Changing a minibinder against a HepT-like domain-containing protein

The binder covers a surface where helices and loops meet on a HepT-like domain-containing protein from the Terrabacteria group. It is an 81-residue minibinder that faces the target with its second and third helices. All structures and binding effects described here are computed predictions, and none is measured.

Target sequence: MSHDDYRVLAARIRAELEDIERVVDKAERAVRLIHQQPEEDLYVDAAAHNLHDFYSALERLFLQIAKVVDRSVPEGERWHRDLLEQMCLPMSTLRPSVIEANTASQLDEYLRFRHVVRNVYSFHIHPQRVVQLVDAMRPLFQEVAEQLKQFAQLLEQWSGEAERG

Starting binder: SELEELIAEFERRLDEAIEAVRRIRDPELREQGETAAIWGRLLLQLAKEPGANVESLQRNLRANMEAALEEIREIERADRQ

Co-folded model of the target and the binder:
Amino acid sequence: MSHDDYRVLAARIRAELEDIERVVDKAERAVRLIHQQPEEDLYVDAAAHNLHDFYSALERLFLQIAKVVDRSVPEGERWHRDLLEQMCLPMSTLRPSVIEANTASQLDEYLRFRHVVRNVYSFHIHPQRVVQLVDAMRPLFQEVAEQLKQFAQLLEQWSGEAERG
Amino acid sequence: SELEELIAEFERRLDEAIEAVRRIRDPELREQGETAAIWGRLLLQLAKEPGANVESLQRNLRANMEAALEEIREIERADRQ
């Protein structure tokens, strides 16, 4: 098990969280514009795009954790959902749980919404659903970011412990 | 506090588990037990840091420490067989 791989992963987690916060900022800005100009549907598209990017960026981090730490990446038709579930599992001989089950349950709504964005024309996306998801987005981001930062700290400390022992 | 009591409980149980890991004969099983014990120690260190979200941390600590301690018990059983 490479101590440097965990340090690199921890640094990647911390850096990506800064970018994800900018995605949250852009989604909130788009919703403010929706409220100011409700007849304009382009801001709904902008908000939906940032909701898509929010989950996609978190999923990339989850994939890196599964690859580097778990050495097991879900495959098959349901791999997106299986990956999210894997992050909730304590895998005691490999790592603690990455996120709490309740946080994962909330993230599942964003995963389902991303599926909608990928499979329909933008004019079929309901503005009310977009606004609801963006309104809940920052508290959820704060939860998942705190949990990912704690996990990054555990990876950093693991590297120090393994070198001593 | 409730968190401090939880930490103290798991520290005692982890100390006992670490001693059990030292008695494991199979080197591969012992390494697995040592890994679980290291994660347990690091979780307890994280829980002691100021500014933690108490409710979230209590849930996370309980879930992961119970899993680690159970895994060490399973490793002991496997080593005896």
């Amino acid at each position: 098990m490479s101590h440097d791989d965990y340090r690199v992963l921890a640094a990647r987690i911390r850096a990506e969280l800064e970018d994800i916060e900018r995605v949250v900022d852009k989604a909130e800005r788009a919703v403010r514009l929706i409220h100011q100009q409700p007849e304009e549907d382009l801001y709904v598209d902008a908000a939906a795009h940032n909701l898509h990017d929010f989950y996609s960026a978190l999923e990339r981090l989850f994939l890196q954790i599964a690859k580097v730490v778990d050495r097991s990446v879900p495959e098959g038709e349901r791999w997106h959902r299986d990956l999210l579930e894997q992050m909730c599992l304590p895998m005691s001989t490999l790592r603690p749980s990455v996120i709490e089950a309740n946080t994962a349950s909330q993230l599942d709504e964003y995963l389902r919404f991303r599926h909608v964005v990928r499979n329909v024309y933008s004019f079929h996306i309901h503005p009310q659903r977009v606004v609801q998801l963006v309104d809940a987005m920052r508290p959820l981001f704060q939860e998942v970011a705190e949990q990912l930062k704690q996990f990054a700290q555990l990876l950093e400390q693991w590297s120090g412990e393994a070198e001593r022992g | 506090s409730e968190l401090e009591e939880l930490i103290a409980e798991f520290e005692r149980r982890l100390d006992e588990a670490i001693e059990a890991v030292r008695r494991i004969r199979d080197p591969e099983l012992r390494e697995q037990g040592e890994t679980a014990a290291i994660w347990g120690r690091l979780l307890l260190q994280l829980a002691k840091e100021p500014g933690a979200n108490v409710e979230s941390l209590q849930r996370n600590l309980r879930a992961n420490m119970e899993a680690a301690l159970e895994e060490i018990r399973e490793i002991e059983r496997a080593d005896r067989q």

Mutations are always in the binder. Each variant is built from and compared with the reference, the best design up to that point.

Problem: Estimate whether Q to F at position 45 improves, impairs or maintains binding.

Solution: It likely impairs binding greatly, and the reference stays. Binder Q45, on helix 2, only grazes target Q157 and E161, while F45 rests against Q157. The contacts do not explain so large a drop, though an aromatic ring may suit these polar neighbors poorly.

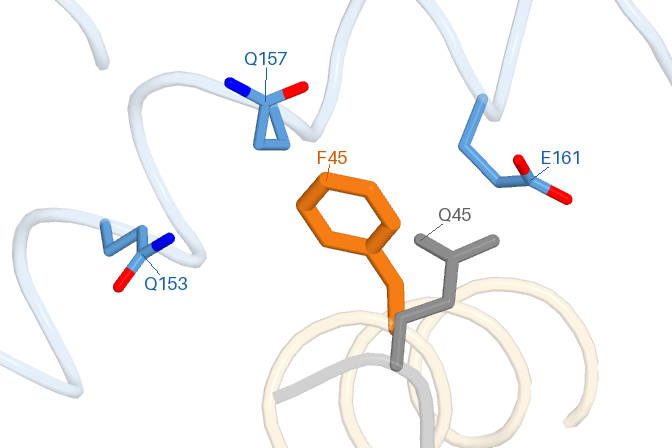
Q to F at position 45 near target Q153, Q157 and E161, with the old side chain gray, the new one orange and target residues blue. Only one of the repeated predictions is pictured each time, with dashes for its possible hydrogen bonds; the text counts only contacts that most of the models share.

Problem: After S to R at position 56, is the binder predicted to attach better than before?

Solution: Yes, it is predicted to attach better, and this variant becomes the reference. On helix 3, binder S56 makes a hydrogen bond to target E100. R56 lies against target E100 and Q147 and forms salt bridges with E100 and E146. A long, positive side chain plausibly suits this acidic patch, although binder E71 loses contact with target S92.

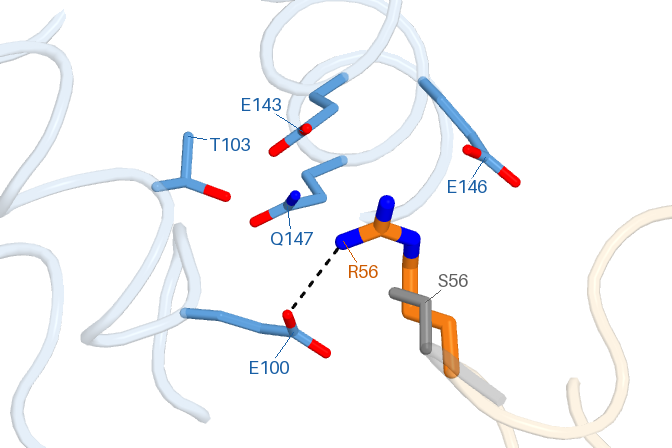
S to R at position 56, with target E100, E143, E146 and Q147.

Problem: What is the predicted binding outcome of N to G at position 64?

Solution: A large predicted reduction, so the reference stands. Binder N64, on helix 3, sits against target P96 and hydrogen-bonds to both the backbone and side chain of S97. Glycine loses those bonds and hardly reaches P96. Binder W39 also loses its hydrogen bond to the target L94 backbone and trades contact with Y6 for F151. The asparagine probably helps seat the binder on this loop.

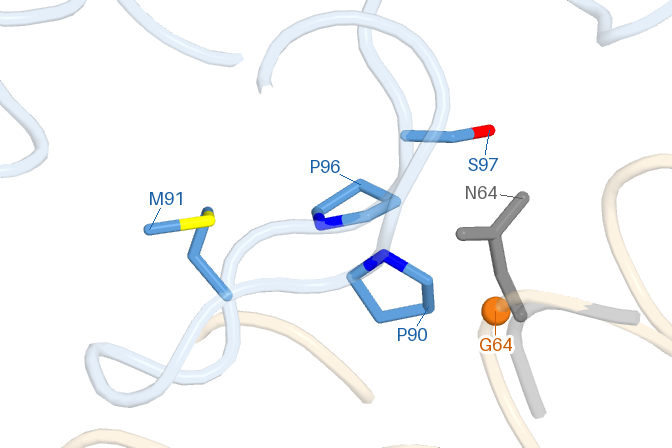
N to G at position 64, with target P90, M91, P96 and S97.

Problem: Estimate how Q to F at position 45 affects binding now that the reference carries R56.

Solution: It likely impairs binding severely and is not kept. Here binder Q45 hydrogen-bonds to target E161, whereas F45 only brushes Q157. Binder R41 also stops packing against target E161, and binder E49 loses its hydrogen bond to target Q153. The ring appears to disturb a polar network it cannot join.

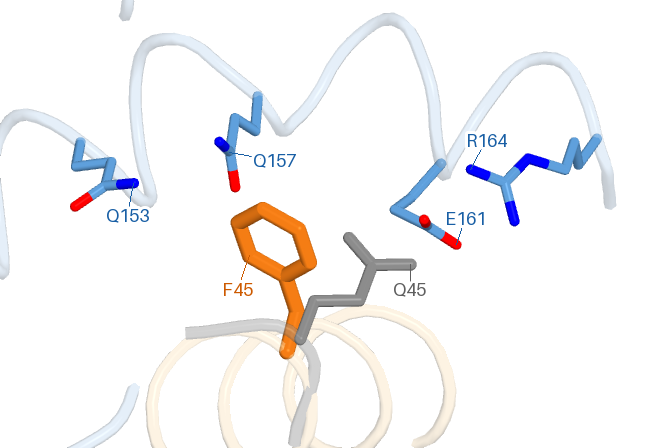
Q to F at position 45, with target Q153, Q157, E161 and R164.

Problem: Is the binder expected to attach better after Q to E at position 32?

Solution: No, it is expected to attach far less well, and Q32 stays. This helix 2 residue leans on target L94, but with glutamate the binder has no reliable predicted placement. The two side chains are similar in size, so a negative charge beside a hydrophobic residue is a possible cause.

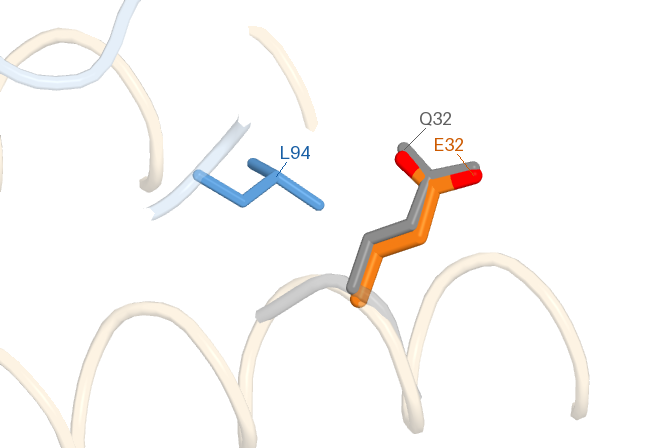
Q to E at position 32, overlaid on the reference pose beside target L94.

Problem: What binding outcome is predicted for A to H at position 63?

Solution: A predicted improvement, and H63 joins R56 in the reference. Binder A63, on helix 3, scarcely reaches target P90. Histidine rests on that proline and hydrogen-bonds to the target C88 backbone. Binder T35 and A36 gain contacts with target T93 and S92, respectively, and the binder A67 backbone hydrogen-bonds to S92. A ring that can both pack and hydrogen-bond seems to steady this edge.

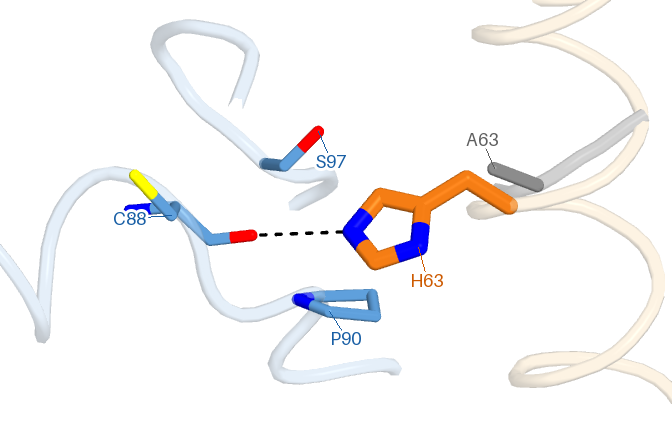
A to H at position 63, with target C88, P90 and S97.

Problem: Estimate whether R to L at position 56, together with E to T at position 71, improves, impairs or maintains binding.

Solution: The pair likely maintains binding, and the reference is unchanged. In the current model, binder R56 lies against target E100 and Q147 without its earlier salt bridges. L56 instead touches target E146, Q147 and Q150. Farther along helix 3, T71 keeps the contact of E71 with target S92 but loses T93. New contacts elsewhere include a hydrogen bond from binder N60 to target Q150. Packing may substitute for charge at position 56, but the two mutations could also offset each other.

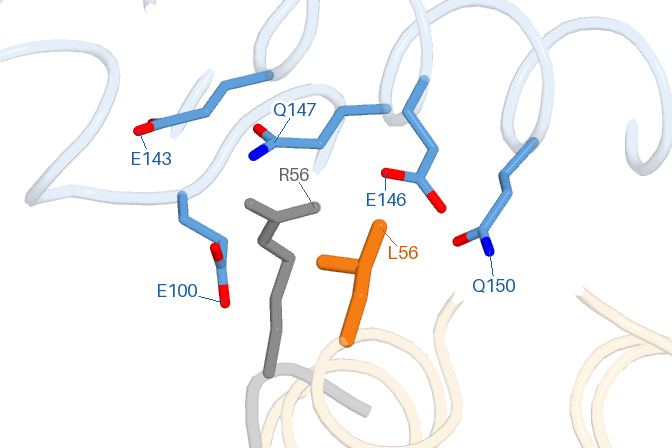
R to L at position 56, with target E100, E146, Q147 and Q150.

Problem: With Q to A at position 32, does the model have the binder attaching better?

Solution: No, predicted attachment is about as before, and the reference keeps Q32. Either residue makes only glancing contact with target T93. Since removing the amide costs little, the earlier result with glutamate more likely reflects added charge than the loss of glutamine.

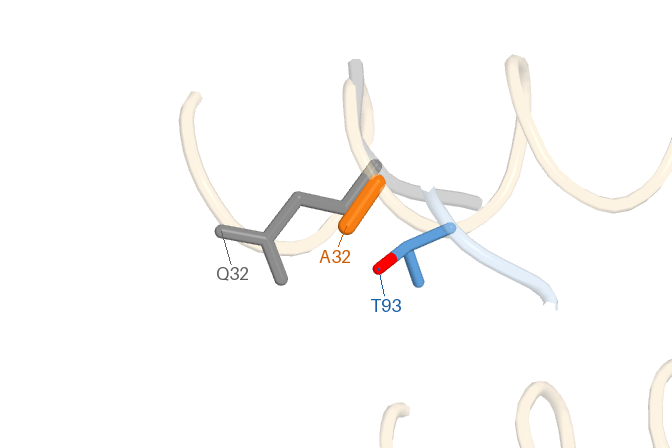
Q to A at position 32, beside target T93.

Problem: What is the computed effect on binding of W to L at position 39?

Solution: A steep computed reduction, and the mutation is dropped. Binder W39, on helix 2, nestles among target L94, R95, P96, L154 and W158 and hydrogen-bonds to the L94 backbone. With leucine, the model cannot place the binder with confidence. Leucine is smaller and lacks the indole NH, so it probably cannot replace either the packing or the bond.

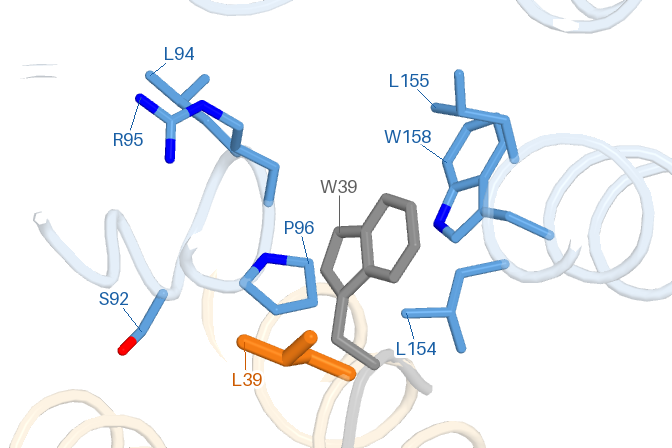
W to L at position 39, overlaid on the reference pose among target L94, R95, P96, L154 and W158.

Problem: Estimate the effect on binding of N to D at position 64.

Solution: It likely impairs binding greatly, so N64 stays. No dependable pose remains to replace the contacts of binder N64 with target P96 and S97. Aspartate has nearly the same shape, but it is charged and cannot donate a side-chain hydrogen bond. Together with the glycine result, this suggests that the amide itself matters.

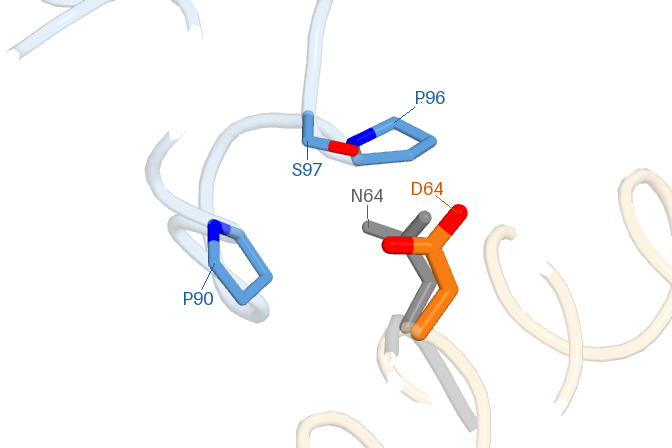
N to D at position 64, overlaid on the reference pose near target P90, P96 and S97.

Problem: After L to I at position 46, should we expect the binder to attach better?

Solution: No, it is expected to attach about as before, and L46 remains. On helix 2, binder L46 touches target Q150 and L154. Isoleucine keeps both and adds Q153 and Q157, while binder L43 also reaches L154. The site seems to accept either hydrophobic shape, and extra contacts need not bring a predicted gain.

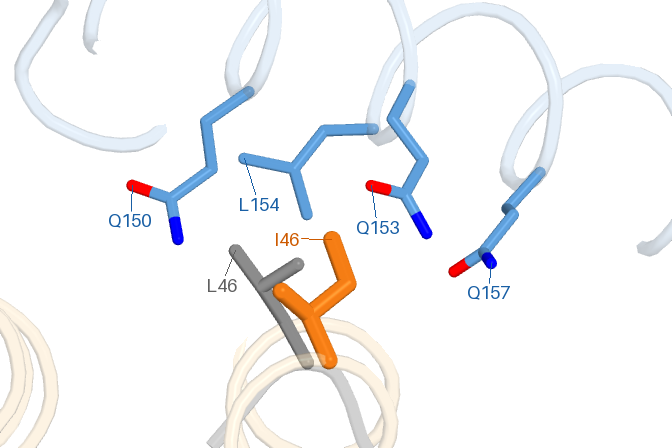
L to I at position 46, with target Q150, Q153, L154 and Q157.

Problem: What is the predicted binding outcome of L to I at position 42 combined with N to S at position 64?

Solution: A large predicted reduction, and neither mutation is kept. On helix 2, I42 retains the contacts of L42 with target Q157 and W158 but loses E161. S64 gives up target P96 and S97 and only skims L94. The binder shifts, and its W39 loses the hydrogen bond to the target L94 backbone. Losing N64 is a plausible cause given the other variants there, but the two effects are not separated.

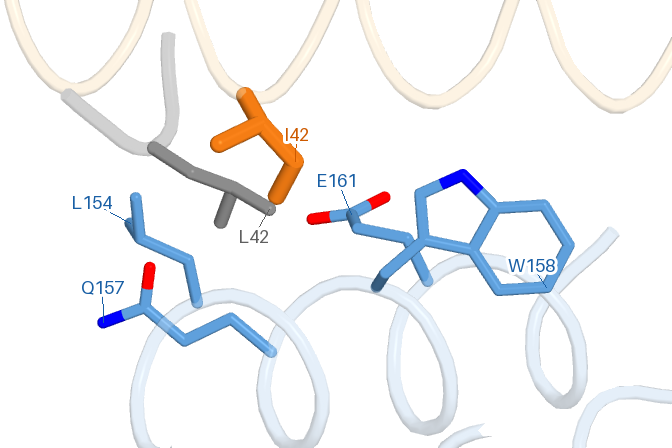
L to I at position 42, with target L154, Q157, W158 and E161.

Problem: Estimate whether H to A at position 63, with A to D at position 67, improves, impairs or maintains binding.

Solution: The pair likely impairs binding severely, and the reference holds. On helix 3, binder H63 and A67 both rest on target P90 and hydrogen-bond to C88 and S92, respectively. The variant has no trustworthy placement. Earlier references do have a pose with A63, so suspicion falls on D67, which would press a charge against the loop.

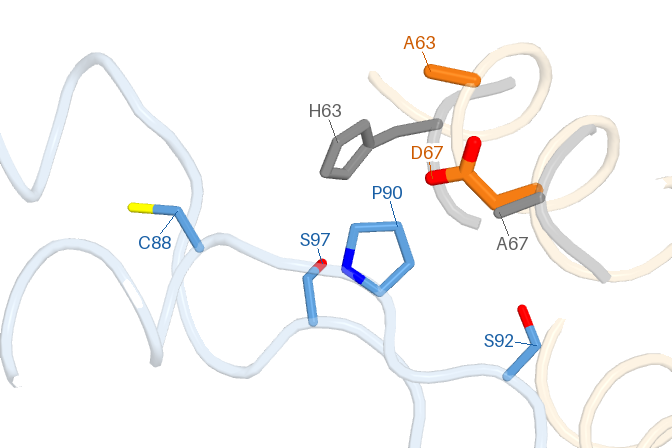
H to A at position 63 and A to D at position 67, overlaid on the reference pose near target C88, P90, S92 and S97.

Problem: After A to L at position 36 and Q to R at position 45, is the binder predicted to attach better?

Solution: Yes, it is predicted to attach better, and both helix 2 mutations enter the reference. Binder A36 touches target S92, whereas L36 reaches the hydrophobic M91 and L94. Binder Q45 has no consistent partner in the preceding model, but R45 forms a salt bridge with target E161, despite the like charge of target R164 nearby. Binder W39 and A67 also gain contact with target M91, while some contacts along target residues 92 to 94 are lost. Added packing and charge pairing may both help, but neither mutation is tested alone.

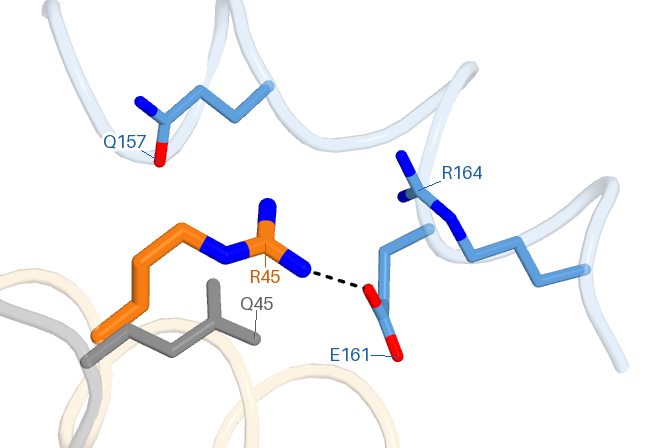
Q to R at position 45, with target Q157, E161 and R164.

Problem: What binding outcome does the model give for L to K at position 43?

Solution: A large predicted reduction, so L43 is retained. This helix 2 leucine lies against target P96, and with lysine the binder's position becomes uncertain. Burying a charge against the nonpolar proline ring is probably costly.

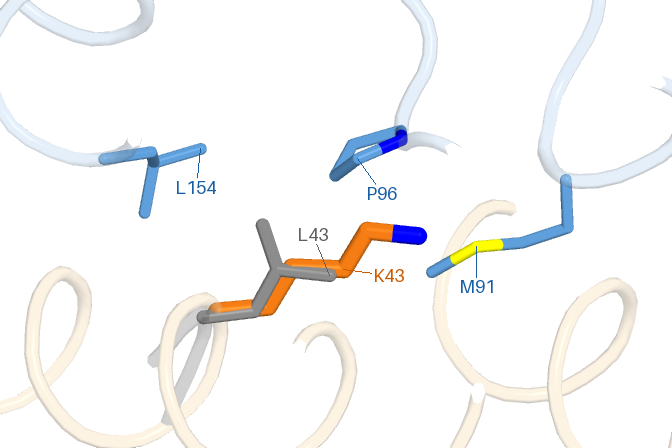
L to K at position 43, overlaid on the reference pose near target M91, P96 and L154.

Problem: Estimate how W to L at position 39, together with E to H at position 71, affects binding.

Solution: The pair likely impairs binding greatly and is not adopted. Binder W39 now contacts target Y6, M91, R95, P96, L154 and W158 and still bonds to the L94 backbone, while binder E71 only grazes target M91 and S92. No reliable pose emerges for the variant. L39 alone has that effect on the previous reference, so little can be inferred about H71.

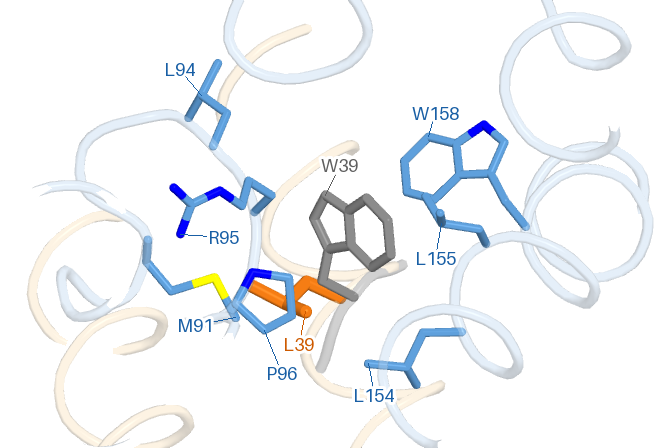
W to L at position 39, overlaid on the reference pose among target M91, L94, P96, L154 and W158.

The best design carries A to L at position 36, Q to R at position 45, S to R at position 56 and A to H at position 63. It is predicted to bind far better than the starting binder, and its interface is modelled with confidence.

Final binder: SELEELIAEFERRLDEAIEAVRRIRDPELREQGETLAIWGRLLLRLAKEPGANVERLQRNLRHNMEAALEEIREIERADRQ

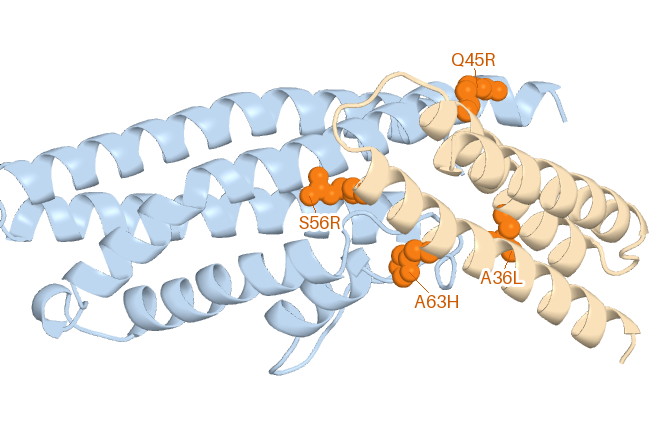
The final complex, with the target pale blue, the binder pale orange and side chains that differ from the start as orange spheres.

The predictions favor two binder anchors: tryptophan at 39, between the target loop around P96 and the helix bearing L154 and W158, and asparagine at 64, hydrogen-bonded to target S97. Around them they favor hydrophobic side chains at binder positions 36, 42, 43 and 46, with leucine or isoleucine serving at 46. Histidine at 63 and a small alanine at 67 suit the target loop around P90.

At the rim, the predictions favor arginine at binder position 56, facing target E100 and E146, though leucine is tolerated alongside T71. Arginine at 45, facing target E161, is favored in combination with L36. They argue against replacing either anchor, against phenylalanine at 45, and against charges near the target loop, namely glutamate at 32, lysine at 43 and aspartate at 64 or, probably, 67.